A helical minibinder against endopeptidase La

The binder covered a largely helical surface of endopeptidase La from a Gammaproteobacteria bacterium, where exposed tyrosines and tryptophans lay among lysines and arginines. The target sequence may represent only one domain of the protein.

Target: MKAIQKELGEMEDGSNELDELQQKIEEVGMSKEAREKADAELKKLRMMSPMSAEATVVRNYIDWLVQVPWKKRSVYRKTYVKQKKYWKQITMAL

Starting binder: MSKKEFIKILERNVKGFKNHLDEVKRIVKHIKKQSDDEEAIRHAENALRETRADYEEFKAFLEEVKNA

A model of the two together, with the target as the first chain:
Amino acid sequence: MKAIQKELGEMEDGSNELDELQQKIEEVGMSKEAREKADAELKKLRMMSPMSAEATVVRNYIDWLVQVPWKKRSVYRKTYVKQKKYWKQITMAL
Amino acid sequence: MSKKEFIKILERNVKGFKNHLDEVKRIVKHIKKQSDDEEAIRHAENALRETRADYEEFKAFLEEVKNA
Repeated sequence: MKAIQKELGEMEDGSNELDELQQKIEEVGMSKEAREKADAELKKLRMMSPMSAEATVVRNYIDWLVQVPWKKRSVYRKTYVKQKKYWKQITMAL
Repeated sequence: MSKKEFIKILERNVKGFKNHLDEVKRIVKHIKKQSDDEEAIRHAENALRETRADYEEFKAFLEEVKNA
């Protein structure tokens, strides 16, 4: 496989941080809107100077998004829908 | 399952979701202390607002079942 060059000029250690953020964004199960926003902000971050104040703000925002327990809310919503269906069925039973 | 058993299940789920709401509150508080980005703050506040609305919806359903 050919060597892959980073086009954005990141330090090697900084490049690993952004790849880790990208993987977290993919894994945490964000809503479509949040995923699109996170992807857009990550693209901006890859183009920024890693030591800039702007890059720090964007990084903190992405860190917040991946810490939200997206999957936990979905589990509760899904359970709630099933519980409402169950209750409706038994209150309408003959 | 009995109505009393169903109510206990709903109560457990409401309590678990309250803990989730408290976690979201802490995350949003941190973002507001650390960020100057109005869009990021707005997204965080919206997430909290939605989570709080879910909690109230789940509580209202529990009360509906208890009063049936």

The 68-residue binder began with two helices laid along this surface. At one end, binder F6 and F61 met the target's Q83 and W87. In the middle, binder D54 and E57 formed salt bridges with target R77. Toward the other end, binder I27 and I31 rested on target W64, and binder A40 on target Y61.

All structures and changes in binding described here came from a computational model's assessment of predicted interfaces, and none was measured. Each variant carried substitutions in the binder and was compared with the parent, meaning the best design up to that point.

Variant 1. I27H/D54E was predicted to weaken binding. In helix 1, binder I27 had lain against target W64, Q67 and V68, whereas the more polar histidine kept only Q67. In helix 2, glutamate preserved the charge of D54 but lost its salt bridges to target R73 and R77, perhaps because the longer side chain misplaced the carboxylate. Either loss could have been responsible.

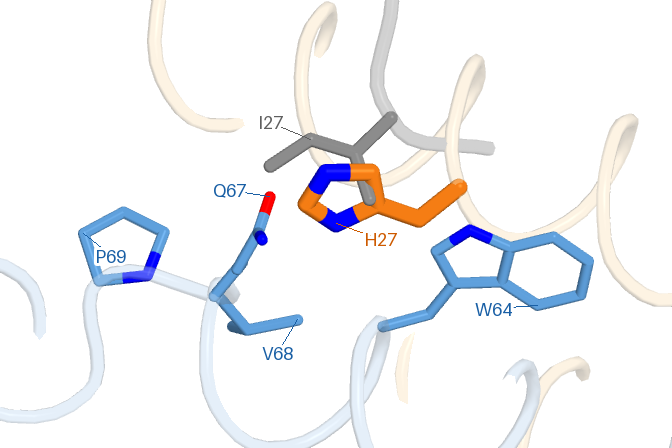
I27H beside target W64, Q67, V68 and P69, with the old side chain in gray, the new one in orange and target residues in blue. The close-ups each come from a single predicted structure, whose polar contacts are dashed; the text follows the consensus of the predictions, so the two can differ.

Variant 2. A44V was predicted to be beneficial and became the new parent. The alanine, in binder helix 2, had made no persistent contact with the target, and valine just reached target L65. A little more nonpolar surface beside a leucine may have helped, although so faint a contact offered only a partial explanation.

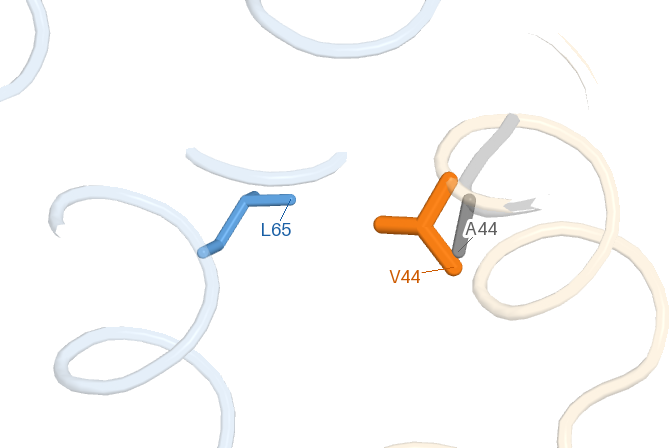
A44V near target L65, with the old binder superimposed on the new pose.

Variant 3. The calculation strongly disfavored I31V/D54A, and the binder could no longer be placed reliably on the target. In the parent, binder I31 had touched target Y61 and W64, while D54 paired with target R73 and R77. Trimming a hydrophobic contact and deleting a complementary charge were both plausible causes, and the variant did not separate them.

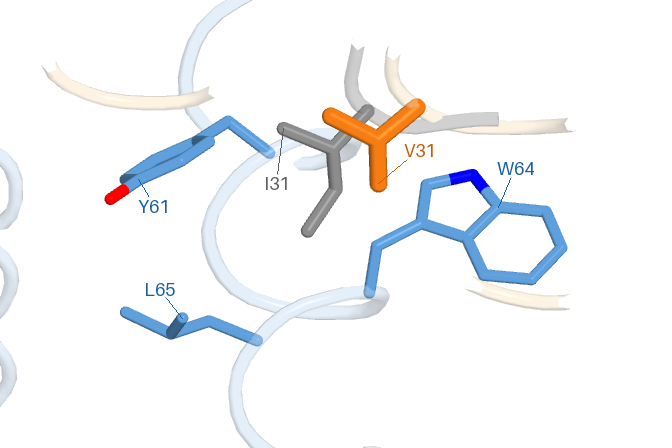
I31V with target Y61, W64 and L65.

Variant 4. L10M/F61I was predicted to be highly deleterious and also left the binding pose uncertain. Binder L10 had touched target Q83, while binder F61, late in helix 2, had sat among target Y80, Q83, K84 and W87. A branched isoleucine may have been a poor substitute for a flat ring among aromatic neighbors, but the flexible methionine could also have contributed.

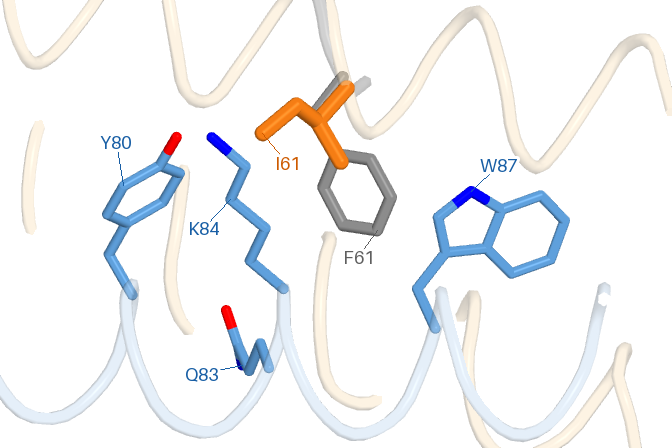
F61I with target Y80, Q83, K84 and W87.

Variant 5. A40L was disfavored by the calculation. Near the start of binder helix 2, leucine kept the alanine's contact with target Y61 and added W64 and L65, and a like-charge approach between binder D37 and target E41 disappeared. However, binder I31 lost its contact with target Y61. Leucine may have displaced useful packing, though these mostly favorable-looking changes did not clearly explain the result.

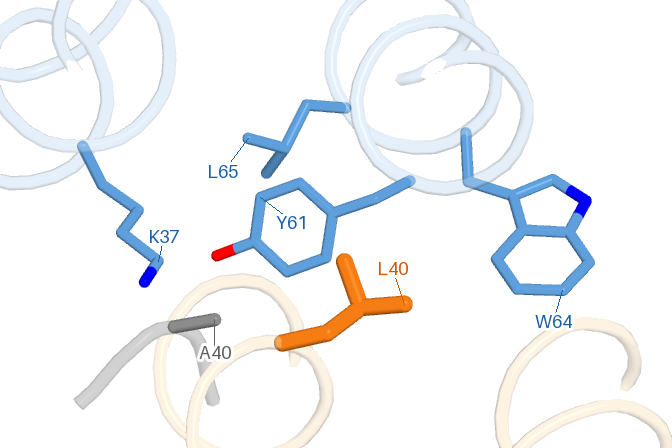
A40L with target K37, Y61, W64 and L65.

Variant 6. F6Y/I27E was predicted to weaken binding greatly, and no dependable arrangement of the complex emerged. Binder F6 had nestled against target Q83, Y86 and W87, and binder I27 against W64, Q67 and V68. Both substitutions added polarity to helix 1. Burying a carboxylate beside tryptophan and valine seemed the likelier problem, but the tyrosine hydroxyl was not tested separately.

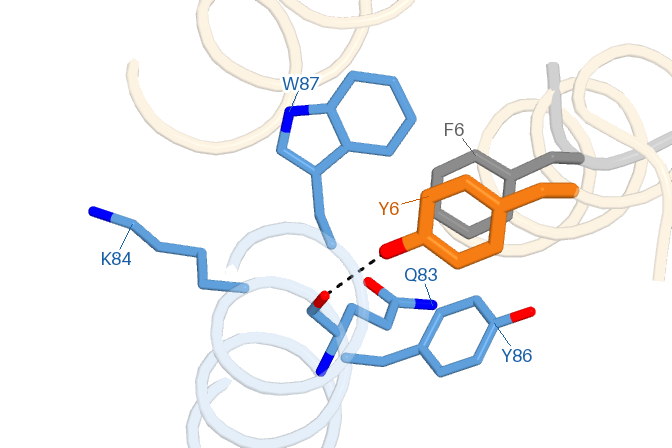
F6Y with target Q83, K84, Y86 and W87.

Variant 7. I27V/Q34N was predicted to be deleterious. Each substitution shortened a helix 1 side chain by one carbon. Valine retained target W64 and V68 but no longer reached Q67. Binder Q34 had only grazed target V57, N60, Y61 and W64, and asparagine made no lasting contact. Reduced reach at either position could have accounted for the decline.

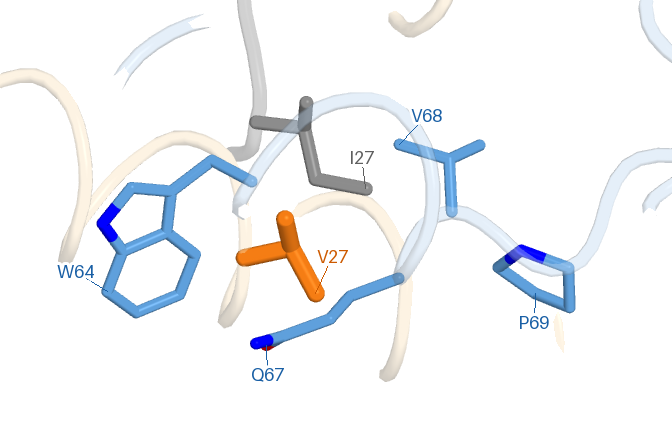
I27V with target W64, Q67, V68 and P69.

Variant 8. L10Q was predicted to be neutral and was not retained. The glutamine replaced leucine's packing against target Q83 with a hydrogen bond, and binder N13 also bonded to Q83. Meanwhile, binder F61 lost contact with that residue, and the backbone of binder M1 lost its hydrogen bond to target Y86. The polar gains apparently balanced the losses.

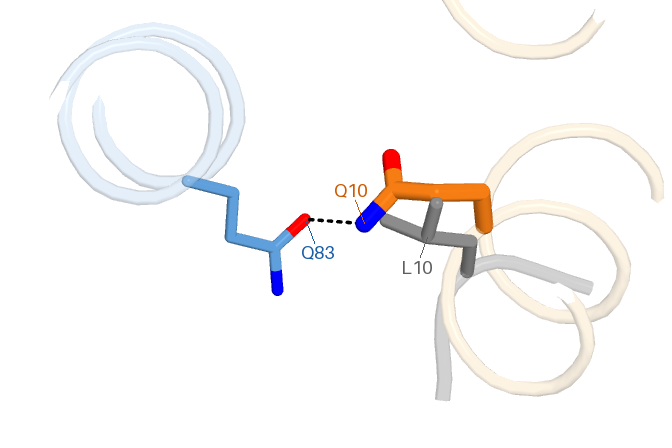
L10Q beside target Q83.

Variant 9. Q34T left predicted binding essentially unchanged, so the parent stayed. At the end of binder helix 1, glutamine's faint contacts with target V57, N60, Y61 and W64 shrank to a light touch on V57. This suggested that the glutamine contributed little in this parent, and made I27V the more likely cause of the decline in variant 7.

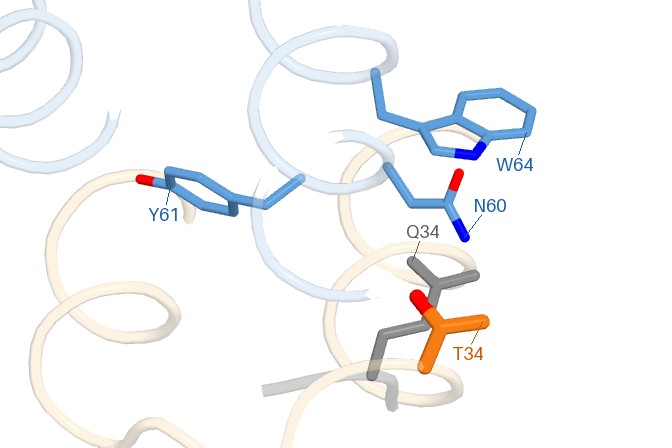
Q34T with target N60, Y61 and W64.

Variant 10. The calculation was indifferent to G16N, which was not carried forward. Asparagine, like glycine, only brushed target Y76 from the middle of binder helix 1, although binder H20 gained a contact with that ring. The position appeared to lie at the rim of the interface, with room for a small polar side chain.

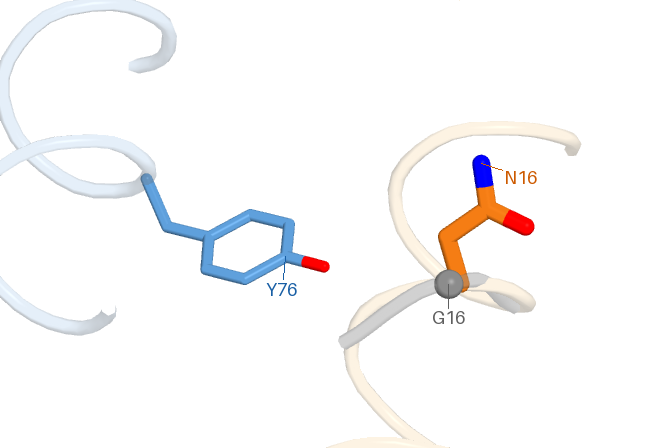
G16N near target Y76.

Variant 11. A40F/H43V was predicted to strengthen binding, and both substitutions passed into the parent. Binder F40 kept target Y61 and added K37 and L65, while V43 kept the histidine's contacts with target E33 and K37 and added A34. Binder S35 gained a hydrogen bond to target Y61 and binder Q34 settled against W64, although binder I27 lost target W64 and I31 lost Y61. A flat ring may have fitted between tyrosine and the lysine's aliphatic stem better than leucine had in variant 5, but the credit could not be divided between the substitutions.

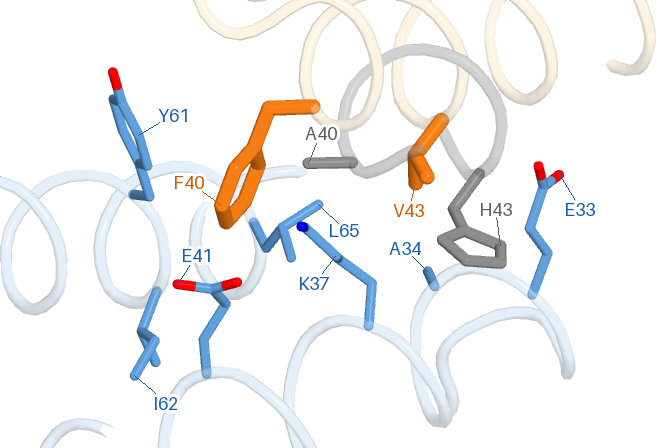
H43V and A40F with target E33, A34, K37, E41, Y61, I62 and L65.

Variant 12. V43P/V44A was strongly favored by the calculation and became the parent, undoing the substitution from variant 2. Binder P43 kept target E33 and A34 but released K37, and A44 skimmed target L65 as valine had. The gains lay in helix 1: binder I27 regained target W64, I31 regained Y61, and Q34 hydrogen-bonded to the backbone of target V57. Binder S35 gave up target Y61, and Q34 gave up its packing against W64. Proline restricts the backbone and may have reshaped the early part of helix 2, letting both helices settle. Alternatively, valine at 44 may have become too bulky once F40 was present.

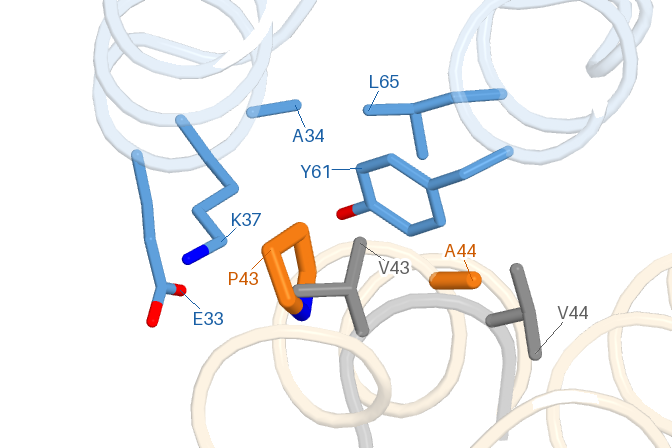
V43P and V44A with target E33, A34, K37, Y61 and L65.

Variant 13. Q34R/E39R was predicted to be severely deleterious. Binder R34 lost the glutamine's hydrogen bond to the target V57 backbone and its packing against V57 and Y61, merely grazing N60 and W64. Reversing the charge at binder position 39 removed the salt bridge to target K37 and left a positive group near that lysine. Both losses probably mattered, in unknown proportion.

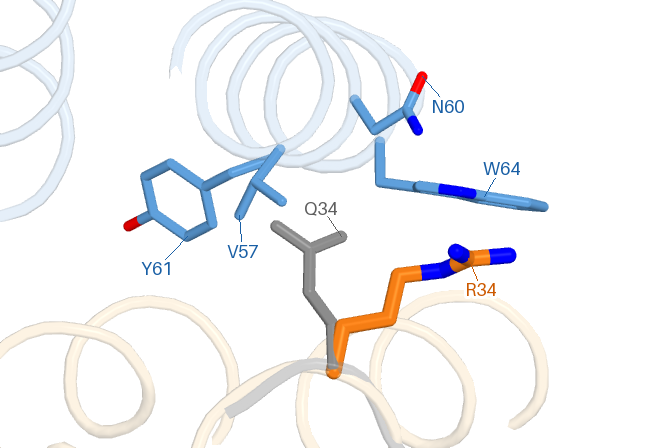
Q34R with target V57, N60, Y61 and W64.

Variant 14. A44E/E57L was predicted to weaken binding substantially. Binder E44 gained a hydrogen bond to target Y61 but brought a charge against L65. Binder L57 still touched target Y80, yet could not reproduce glutamate's hydrogen bond to it or the salt bridge to R77. The bridges from binder E39 to target K37 and binder R42 to target E33 also vanished. A new bridge from binder E50 to target R73 apparently did not compensate.

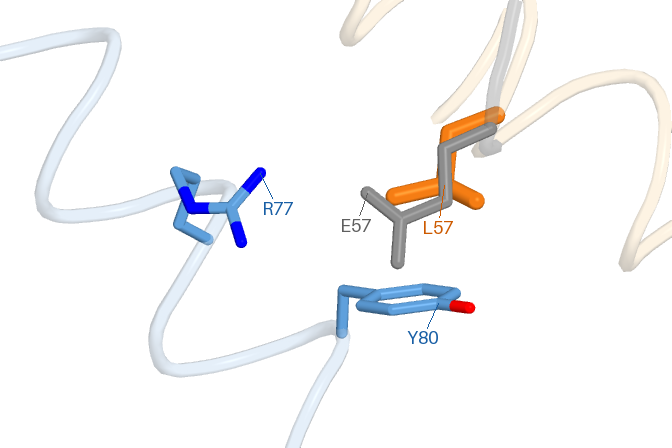
E57L with target R77 and Y80.

Variant 15. F6M/P43F was heavily disfavored by the calculation. Binder M6 preserved the phenylalanine's contacts with target Q83, Y86 and W87, but F43 left the proline's place beside target E33 and A34 for L65. The helix 1 contacts that binder I27, I31 and Q34 had gained in variant 12 disappeared. This pointed toward the bulky replacement of proline, without excluding a cost from methionine.

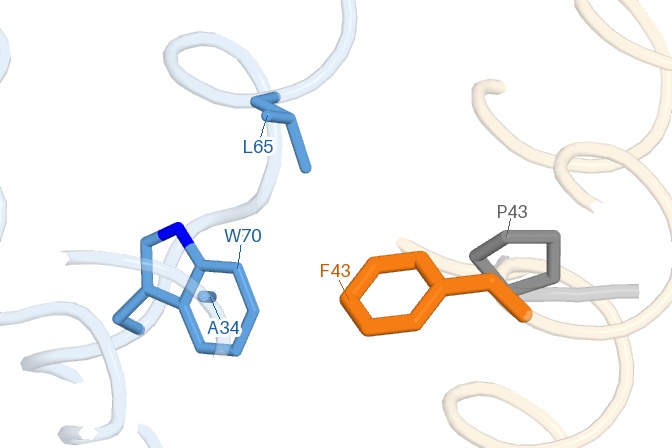
P43F with target A34, L65 and W70, with the old binder superimposed on the new pose.

Variant 16. F61V was predicted to be deleterious. Binder F61 had spanned target Y80, Q83, K84 and W87, whereas valine reached only Y80. The backbone of binder G16 gained a hydrogen bond to target Y76, evidently not enough to offset this. As a single substitution, it gave direct support to a preference for the large ring here, consistent with variant 4.

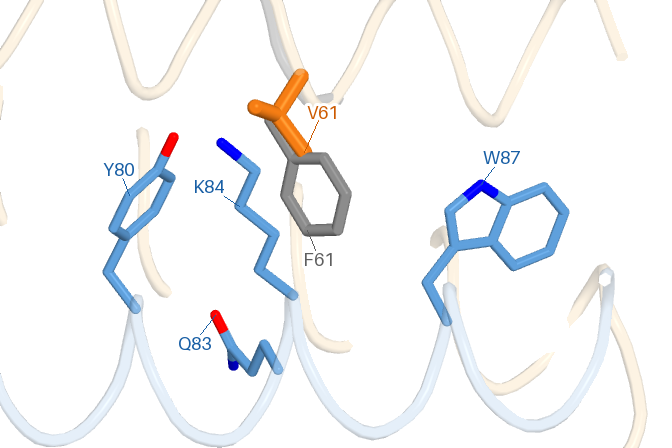
F61V with target Y80, Q83, K84 and W87.

Variant 17. N46H was neutral in the calculation, and asparagine was kept. Both residues hydrogen-bonded from binder helix 2 to target E33, and binder E50 picked up a contact with target R73. Either side chain can donate a hydrogen bond to a carboxylate, which probably made them interchangeable.

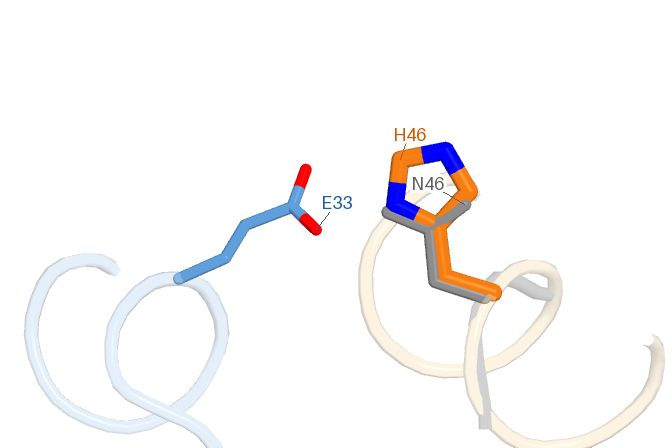
N46H beside target E33.

Variant 18. I27M/F61L was predicted to weaken binding sharply. Binder M27 still touched target W64, Q67 and V68, and binder L61 still touched target Y80, Q83, K84 and W87. Elsewhere, binder Q34 and E57 lost their hydrogen bonds to target V57 and Y80, respectively, and binder F58 lost target R77. The unchanged partners did not explain the drop, but altered side-chain shapes may have shifted the fit along the interface.

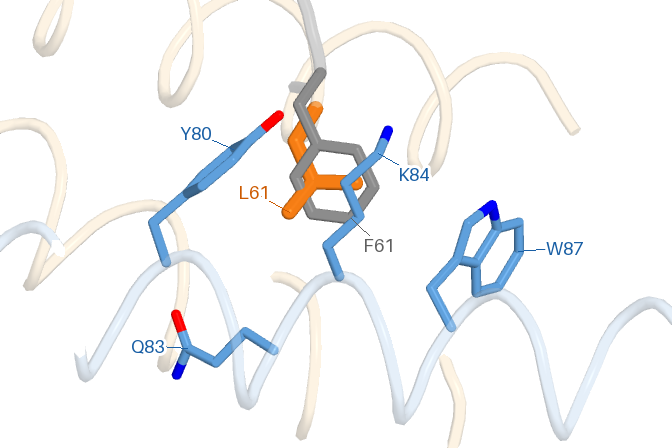
F61L with target Y80, Q83, K84 and W87.

Variant 19. The calculation disfavored G16Y/E57D. Despite its size, binder Y16 made only glancing contact with target Y76. Binder D57 kept the salt bridge to target R77 and the packing against Y80 but lost the hydrogen bond to that tyrosine. Binder F58 also lost target R77, while binder E50 gained a bridge to R73. Aspartate was probably too short to serve both partners, though Y16 could have shared the blame.

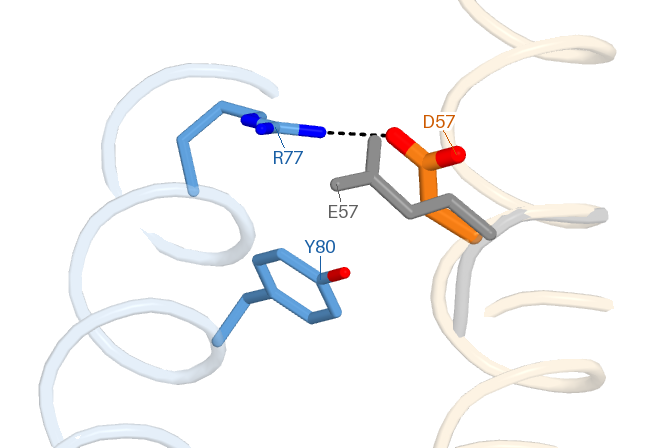
E57D with target R77 and Y80.

The best design overall was variant 12, which was predicted to bind far better than the starting binder and had a confidently modelled interface. Its net substitutions were A40F/H43P, since position 44 had returned to alanine.

Final binder: MSKKEFIKILERNVKGFKNHLDEVKRIVKHIKKQSDDEEFIRPAENALRETRADYEEFKAFLEEVKNA

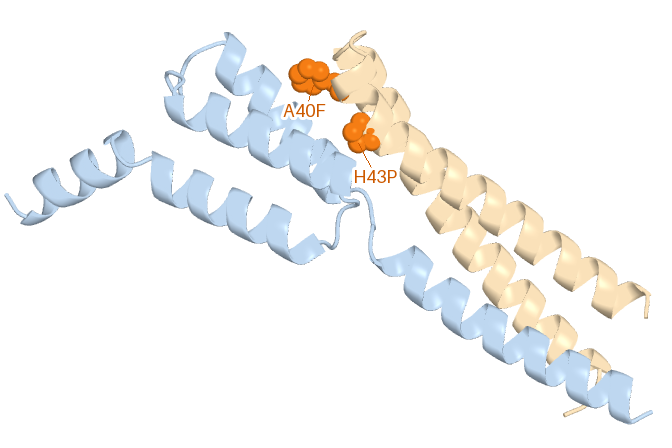
The whole final complex, with the target in pale blue, the binder in pale orange and side chains that differ from the start as orange spheres.

The predictions favored a binder that covered the target's aromatic patches with well-fitted hydrophobic side chains. Binder F61 was the best-supported case, lying between target Y80 and W87 with binder F6 nearby. Binder I27 and I31 covered the patch around target W64 and Y61. Early in helix 2, the preferred combination was binder F40 against target K37 and Y61, a compact P43 against E33 and A34, and a small A44.

Between the patches, the calculation favored acidic side chains of the appropriate length: binder D54 for target R73 and R77, and binder E57 for R77 and Y80. Binder E39 complemented target K37, and binder Q34 reached the target V57 backbone in the final pose. Most of these preferences rested on paired substitutions. Binder positions 10, 16 and 46 tolerated the polar replacements tested singly.

The predictions argued against smaller aliphatic residues at binder position 61, leucine at 40, and variants that replaced I27, removed those acids or put bulk at 43. Additional contacts alone did not ensure stronger predicted binding, and the largest gain came when both helices engaged the target's Y61 and W64 patch together.